The target is a DUF4286 family protein from Pseudomonadota.

Target sequence: MARYVFVVHTNAVEGRDDEFNDWYSGPHLVDLRRLPGVVSARRFRIAETQVREQPSSHRYLAIYEIETDDPQGFARELRARAGTELLATSPALAADASAYLWEQIE

Starting nanobody, numbered sequentially: EVQLVESGGGLVQPGGSLTLSCAASGFTFPIDEMAWYRQAPGKKRELVAGILTSGDTDYMDSVKGRFTISRDNAKNSVYLQMNSLRAEDTAVYYCAAVDEGGYQPKYWGQGTLVTVSS

Here is the predicted structure of the unmutated complex.
């Protein structure tokens, strides 16, 4: 099976970080782990120490490791569940999220 | 300032047809996906159909061949042609949008009721 990471950069709506993290670390990670091919899910907050001084546009990161022969099927299933009770959204999620699937090359 | 406005819901007989429309306004950035969701009373919300800027579409299995989604990228409008309507299609239908590079539907309309009376 080929290996991918699904990498999601997010912000919380201003002043709603607790609500955002409760949702994300609770039901949201569970829902993502139920997608076909997901073998791990991990969340990160931007560290205070950085290699360069330019500020990041996002304060939160989720990385999902995906093993699949059908990355198109993963993408379609994610879109089909998004916004439903199978993969619920949160009003605390800011509109500037960035989400991309990356193929492992090494 | 982002607004999605649905129209076209109503009461229809089984086997009948309806066209739903959704107009999006207030966006200062490109919209990647527009979609129709539905929720019947006491049921979970489900994705009915989605359409990407490219025109690539996806449908839930129970509506394939009966429903057609389309969009007018110049107007940021999305449409759902519903044919051969059945009682189980009765629901509130919601328009939703995802910006380019986005993760989940962030923008939602208020919903329009479709009732299929047998």
């Amino acid at each position: 099976m080929a290996r991918y990471v699904f990498v999601v950069h997010t912000n919380a709506v201003e002043g709603r970080d607790d609500e955002f993290n409760d949702w994300y670390s609770g039901p949201h990670l569970v829902d993502l782990r139920r997608l076909p091919g997901v073998v791990s899910a991990r969340r990160f907050r931007i560290a205070e120490t950085q290699v360069r001084e330019q500020p990041s546009s996002h304060r939160y990161l989720a990385i999902y490791e995906i093993e699949t022969d059908d990355p198109q099927g993963f993408a379609r299933e994610l879109r089909a569940r998004a916004g439903t009770e199978l993969l619920a959204t949160s009003p605390a999620l800011a509109a500037d999220a960035s989400a991309y699937l990356w193929e492992q090359i090494e | 300032e982002v607004q999605l406005v649905e129209s076209g819901g109503g009461l229809v007989q089984p086997g009948g047809s309806l066209t739903l429309s959704c107009a999006a306004s207030g966006f200062t950035f490109p919209i990647d996906e527009m979609a129709w969701y539905r929720q019947a009373p006491g049921k979970k919300r489900e994705l009915v159909a989605g359409i990407l800027t490219s025109g690539d579409t996806d449908y839930m299995d129970s509506v394939k061949g009966r429903f057609t989604i389309s969009r007018d990228n110049a107007k940021n409008s999305v449409y759902l042609q519903m044919n051969s309507l059945r009682a189980e299609d009765t629901a509130v239908y919601y328009c939703a949008a995802v910006d380019e590079g986005g993760y989940q539907p962030k923008y939602w309309g208020q919903g329009t009721l479709v009732t299929v009376s047998s």

All structures and outcomes here are computed, and none has been confirmed by experiment.

The first candidate carries T57V+Y103D. Binder T57, in CDR2, has no lasting target contact, while Y103, in CDR3, lies against target F6, V8, H28 and A99 and hydrogen-bonds to H28. Predicted binding is far weaker, and no reliable pose emerges. A short, charged side chain probably suits this largely nonpolar pocket poorly, although the edits are not separated.

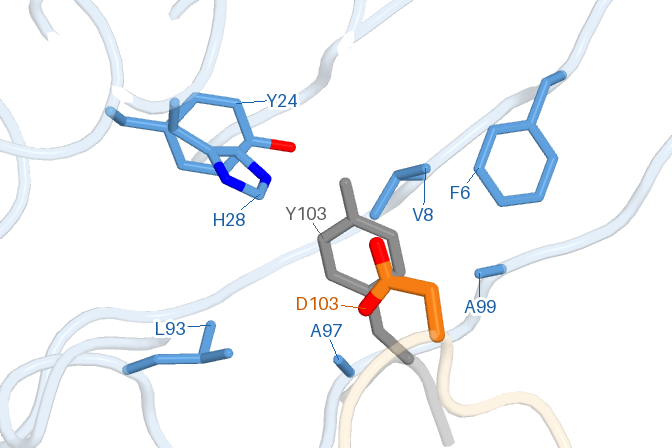
Y103D is shown with the old side chain in gray, the new one in orange, and target residues including F6, V8 and H28 in blue. In every panel, a dashed line is a polar contact in that particular model; the text follows the consensus of the predictions, so the two can differ.

Y103W alone replaces the same pocket tyrosine with a larger aromatic. It is predicted to impair binding severely. The nanobody's placement becomes uncertain, suggesting that the pocket needs a particular ring size or hydrogen-bonding geometry.

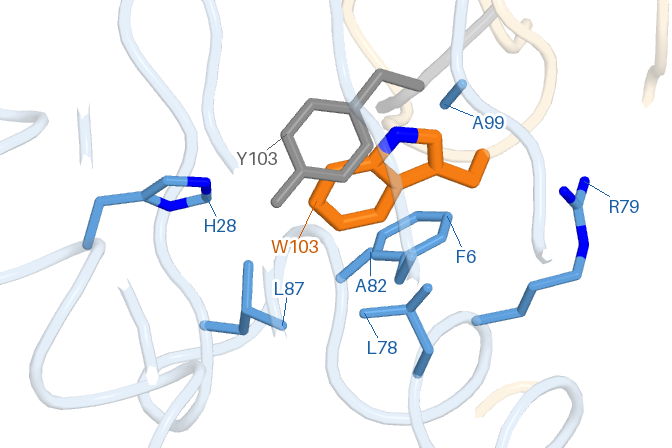
Y103W is shown among target F6, H28, L78 and A99.

D99N+G102P alters two CDR3 residues: D99 grazes target A95, and G102 grazes target A97 and A99. The calculation strongly disfavors the pair and finds no dependable complex. Proline may restrict the loop backbone, but its effect cannot be distinguished from that of N99.

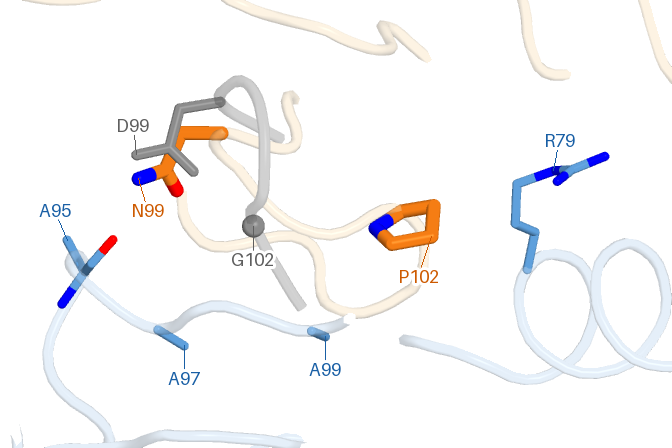
D99N+G102P is laid onto the earlier design's pose, beside target A95, A97 and A99.

T57V+G102Y changes the noncontacting threonine and the glycine beside target A97 and A99. Predicted binding is essentially unchanged, so the starting sequence remains the working design. Y102 rests on target L93, A97 and A99, and binder Y103 reaches target L78 and L87, but binder K106 loses its hydrogen bond to the target L93 backbone. These changes may cancel.

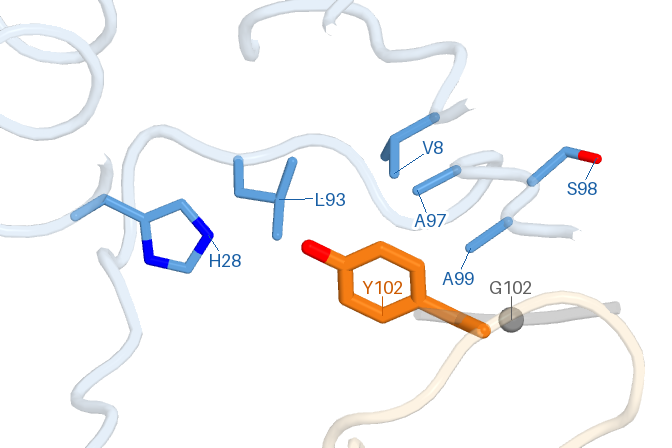
G102Y is shown near target L93, A97 and A99.

D58W+Y103I edits a CDR2 aspartate that brushes target R76, together with the pocket tyrosine. Predicted binding is greatly reduced, and the pose is unresolved. Isoleucine offers neither ring nor hydroxyl, a plausible cause, though the bulky W58 may contribute.

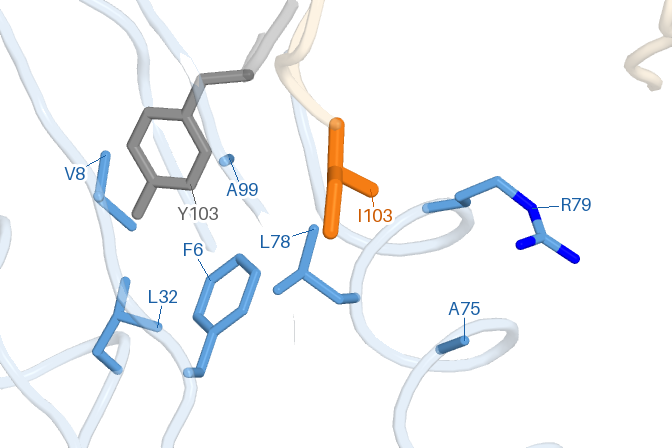
Y103I is laid onto the earlier design's pose, among target F6, V8 and L78.

Q104Y+P105I replaces CDR3 residues that touch target T89 and A82, respectively. It is predicted to diminish binding sharply, leaving no trustworthy contacts to inspect. Adding bulk while removing proline's rigidity may distort the loop.

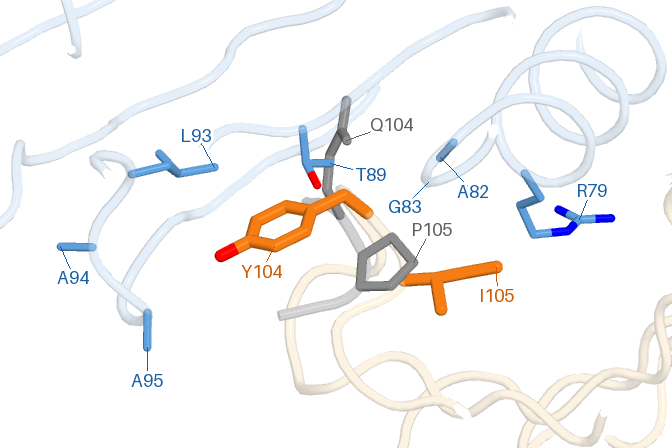
Q104Y+P105I is shown near target A82, G83, T89 and L93.

Q104L exchanges the glutamine resting on target T89 for leucine. The edit is predicted to improve binding and enters the working design. L104 contacts target W23, H28, A82, L87 and T89, while binder Y103 gains a hydrogen bond to target Y24 and binder P105 reaches target T89. Leucine appears to fill a mostly hydrophobic hollow and help seat its neighbors.

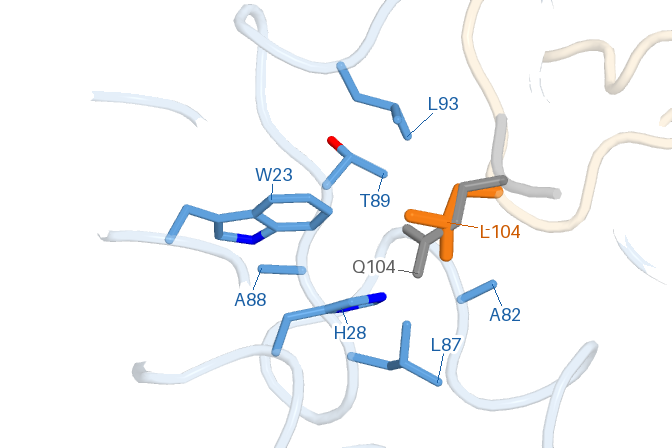
Q104L is shown among target W23, H28, L87 and T89.

L104N puts a small amide in place of the leucine that spans this hollow from target W23 to T89. Predicted binding is weaker. N104 touches only target T89 and L93, and the bond from binder Y103 to target Y24 disappears. Asparagine is probably too polar to reproduce leucine's packing.

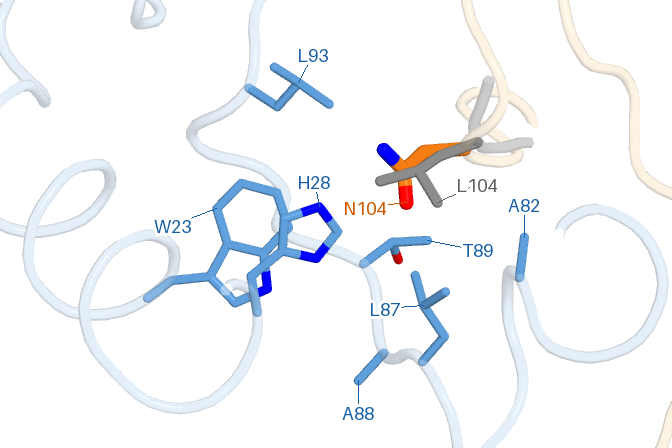
L104N is shown among target W23, T89 and L93.

L52F+L104I changes two leucines, one in CDR2 against target R79 and the other in the hollow. The calculation disfavors this candidate. F52 still meets R79, but I104 trades target H28 and L87 for L93, and the salt bridge from binder K44 to target E85 is lost. Branching nearer the backbone may fit the hollow less well, although either edit could be responsible.

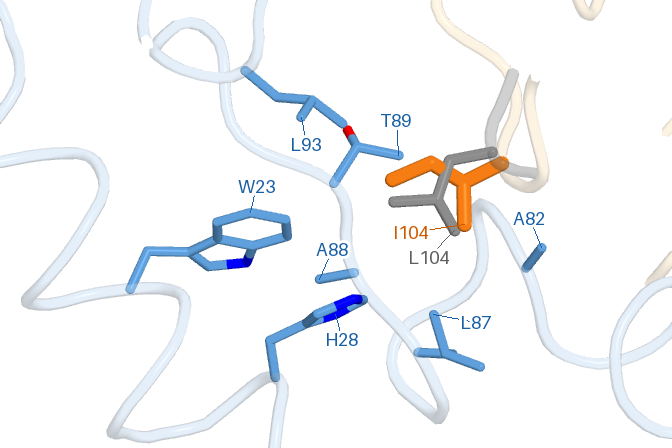
L104I is shown among target W23, H28, L87 and L93.

L104Y substitutes an aromatic ring for the leucine beside target W23 and H28. Predicted binding is reduced. Y104 packs widely and hydrogen-bonds to target H28 and the A88 backbone, yet binder Y103 loses its bond to target Y24, and binder P105 leaves target A82 and G83. The ring seems to gain its contacts at its neighbors' expense.

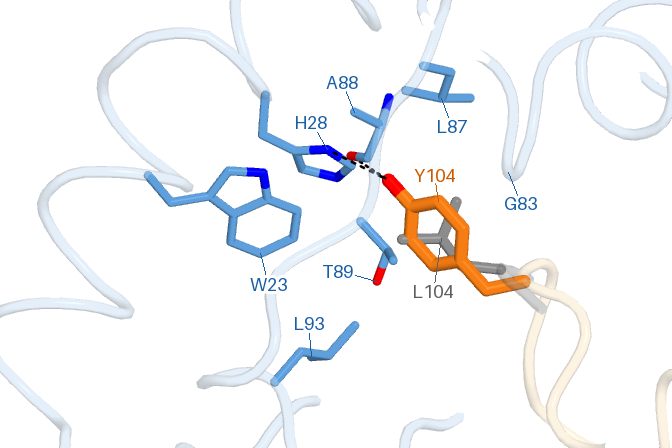
L104Y is shown among target H28, G83, A88 and T89.

G102D+L104Y combines that replacement in the hollow with an edit to the glycine near target A97 and A99. Predicted binding is much weaker. Y104 makes similar contacts and again disturbs its neighbors, while D102 only skims A97. Since the loss exceeds that of L104Y alone, aspartate probably adds a penalty, perhaps by bringing charge to a nonpolar surface.

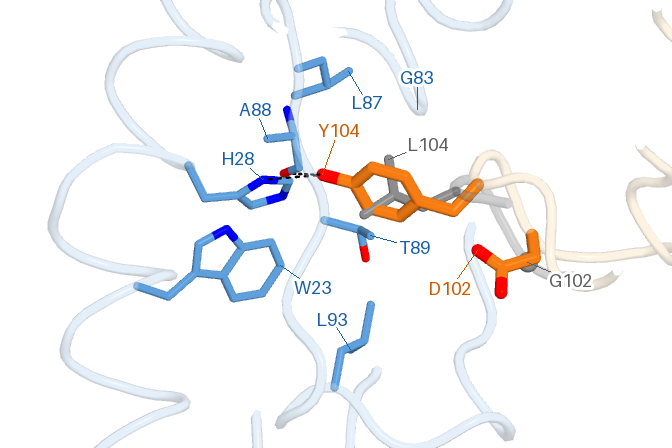
G102D+L104Y is shown with target W23, H28, A88 and L93.

Y103F removes the hydroxyl through which the pocket tyrosine bonds to target Y24 and H28. It is predicted to impair binding. F103 keeps the packing against target F6, V8, H28, L78 and A99 but forms neither hydrogen bond, and binder L104 and P105 lose some contact. The hydroxyl thus appears to supply anchoring that the ring alone cannot.

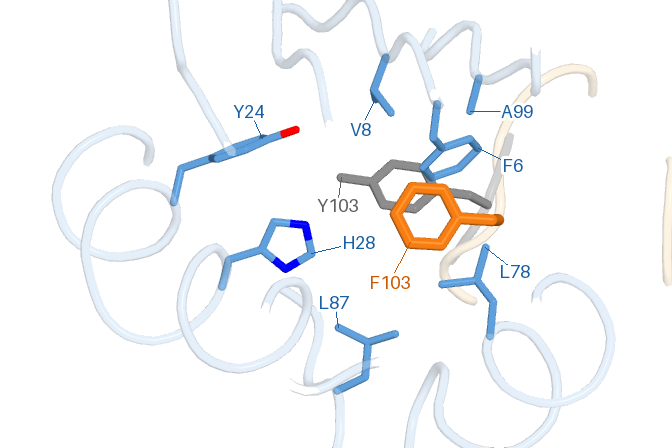
Y103F is shown among target F6, V8, Y24 and H28.

L104E+P105L edits the leucine in the hollow and the proline lying on target A82, G83 and T89. The pair is heavily disfavored by the calculation, with no credible bound arrangement. Burying a carboxylate, loosening the loop, or both could account for this.

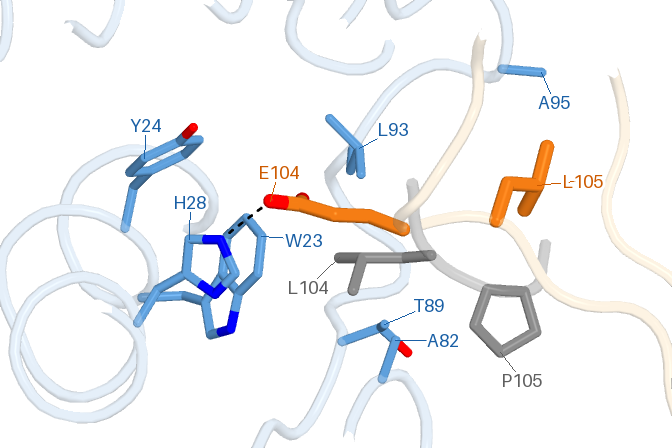
L104E+P105L is shown near target W23, H28, A82 and T89.

E33Y+L104Q replaces a CDR1 glutamate in glancing contact with target R79 and returns the leucine in the hollow to glutamine. Predicted binding is stronger, and this becomes the working design. Y33 lies against R79, while Q104 touches target T89 and L93 and hydrogen-bonds to the A88 backbone. Binder Y103 loses its bond to target Y24. Because this candidate differs from the start only by E33Y, the gain points to that tyrosine, whose ring plausibly makes a favorable partner for arginine's flat, charged group.

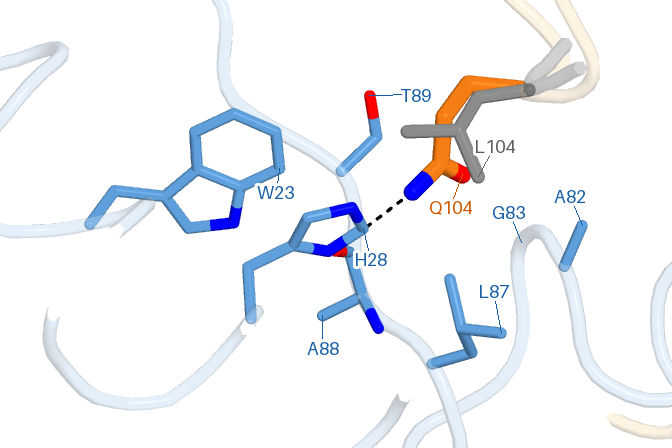
L104Q is shown among target W23, A88 and T89.

D99V+Q104L changes the aspartate now resting on target A95 and the glutamine bonded to target A88. It is predicted to boost binding, and both edits join the working design. V99 makes only marginal contact with A95, whereas L104 regains target W23, H28 and A82, and binder Y103 again bonds to target Y24. The earlier result for Q104L alone makes leucine a likely contributor, but valine's share is unknown.

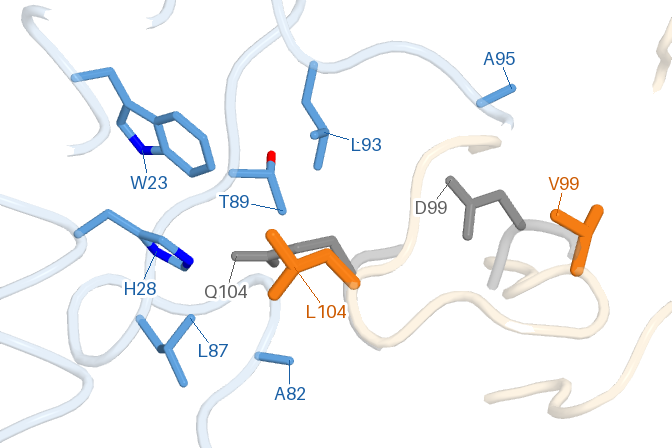
D99V+Q104L is shown with target W23, H28, T89 and A95.

Y103F+Y107M edits the tyrosine bonded to target Y24 and H28 and another CDR3 tyrosine at the fringe of target A95. Predicted binding is reduced. F103 stays in the pocket without those bonds, M107 has no persistent contact, and binder L104 loses target H28. This agrees with Y103F alone and leaves methionine's effect unclear.

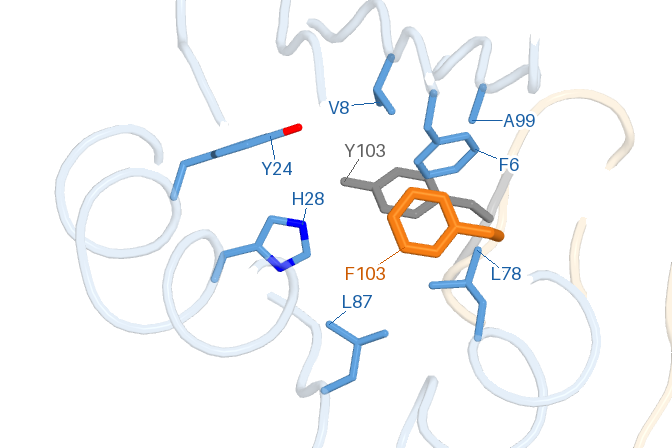
Y103F is shown with target Y24, H28, L78 and A99.

The best design of the series carries E33Y+D99V+Q104L, and its predicted binding is far stronger than that of the start.

Final sequence: EVQLVESGGGLVQPGGSLTLSCAASGFTFPIDYMAWYRQAPGKKRELVAGILTSGDTDYMDSVKGRFTISRDNAKNSVYLQMNSLRAEDTAVYYCAAVVEGGYLPKYWGQGTLVTVSS

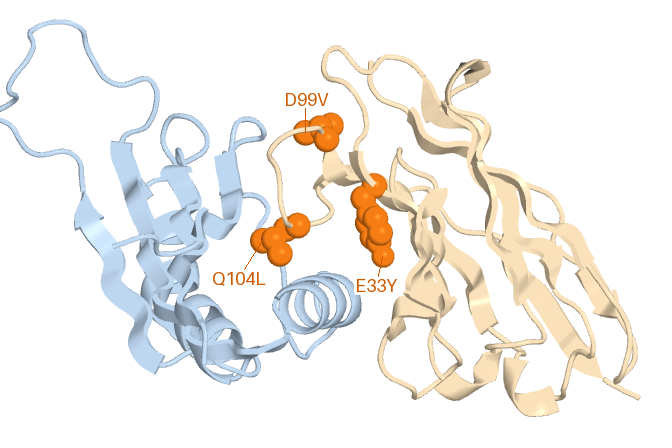
The whole final complex is shown with the target in pale blue, the binder in pale orange, and side chains that differ from the start as orange spheres.

Against this target, the predictions favor a binder anchored by CDR3. Position 103 calls for tyrosine, with its ring against target F6, V8, L78 and A99 and its hydroxyl bonded to target Y24 and H28. Position 104 does best with leucine, which reaches target W23 without unsettling its neighbors. In CDR1, tyrosine is favored at position 33 against target R79, which also meets binder L52 and forms a salt bridge with binder D58.

Around this core, binder P105 covers target A82, G83 and T89, and binder G101 and K106 bond to the target backbone. The nanobody's framework residues Y37, K44, R45, L47 and W108 hold the target stretch from A80 to E85, though no edit tests them.

The predictions disfavor every replacement tried for binder Y103, even phenylalanine, along with asparagine or tyrosine in place of L104 and, alongside Y104, aspartate at 102. Proline at 102, isoleucine or glutamate at 104, and replacements of P105 occur only in disfavored pairs, so they warrant caution on less direct evidence. Added contacts appear to help most when they preserve those already present.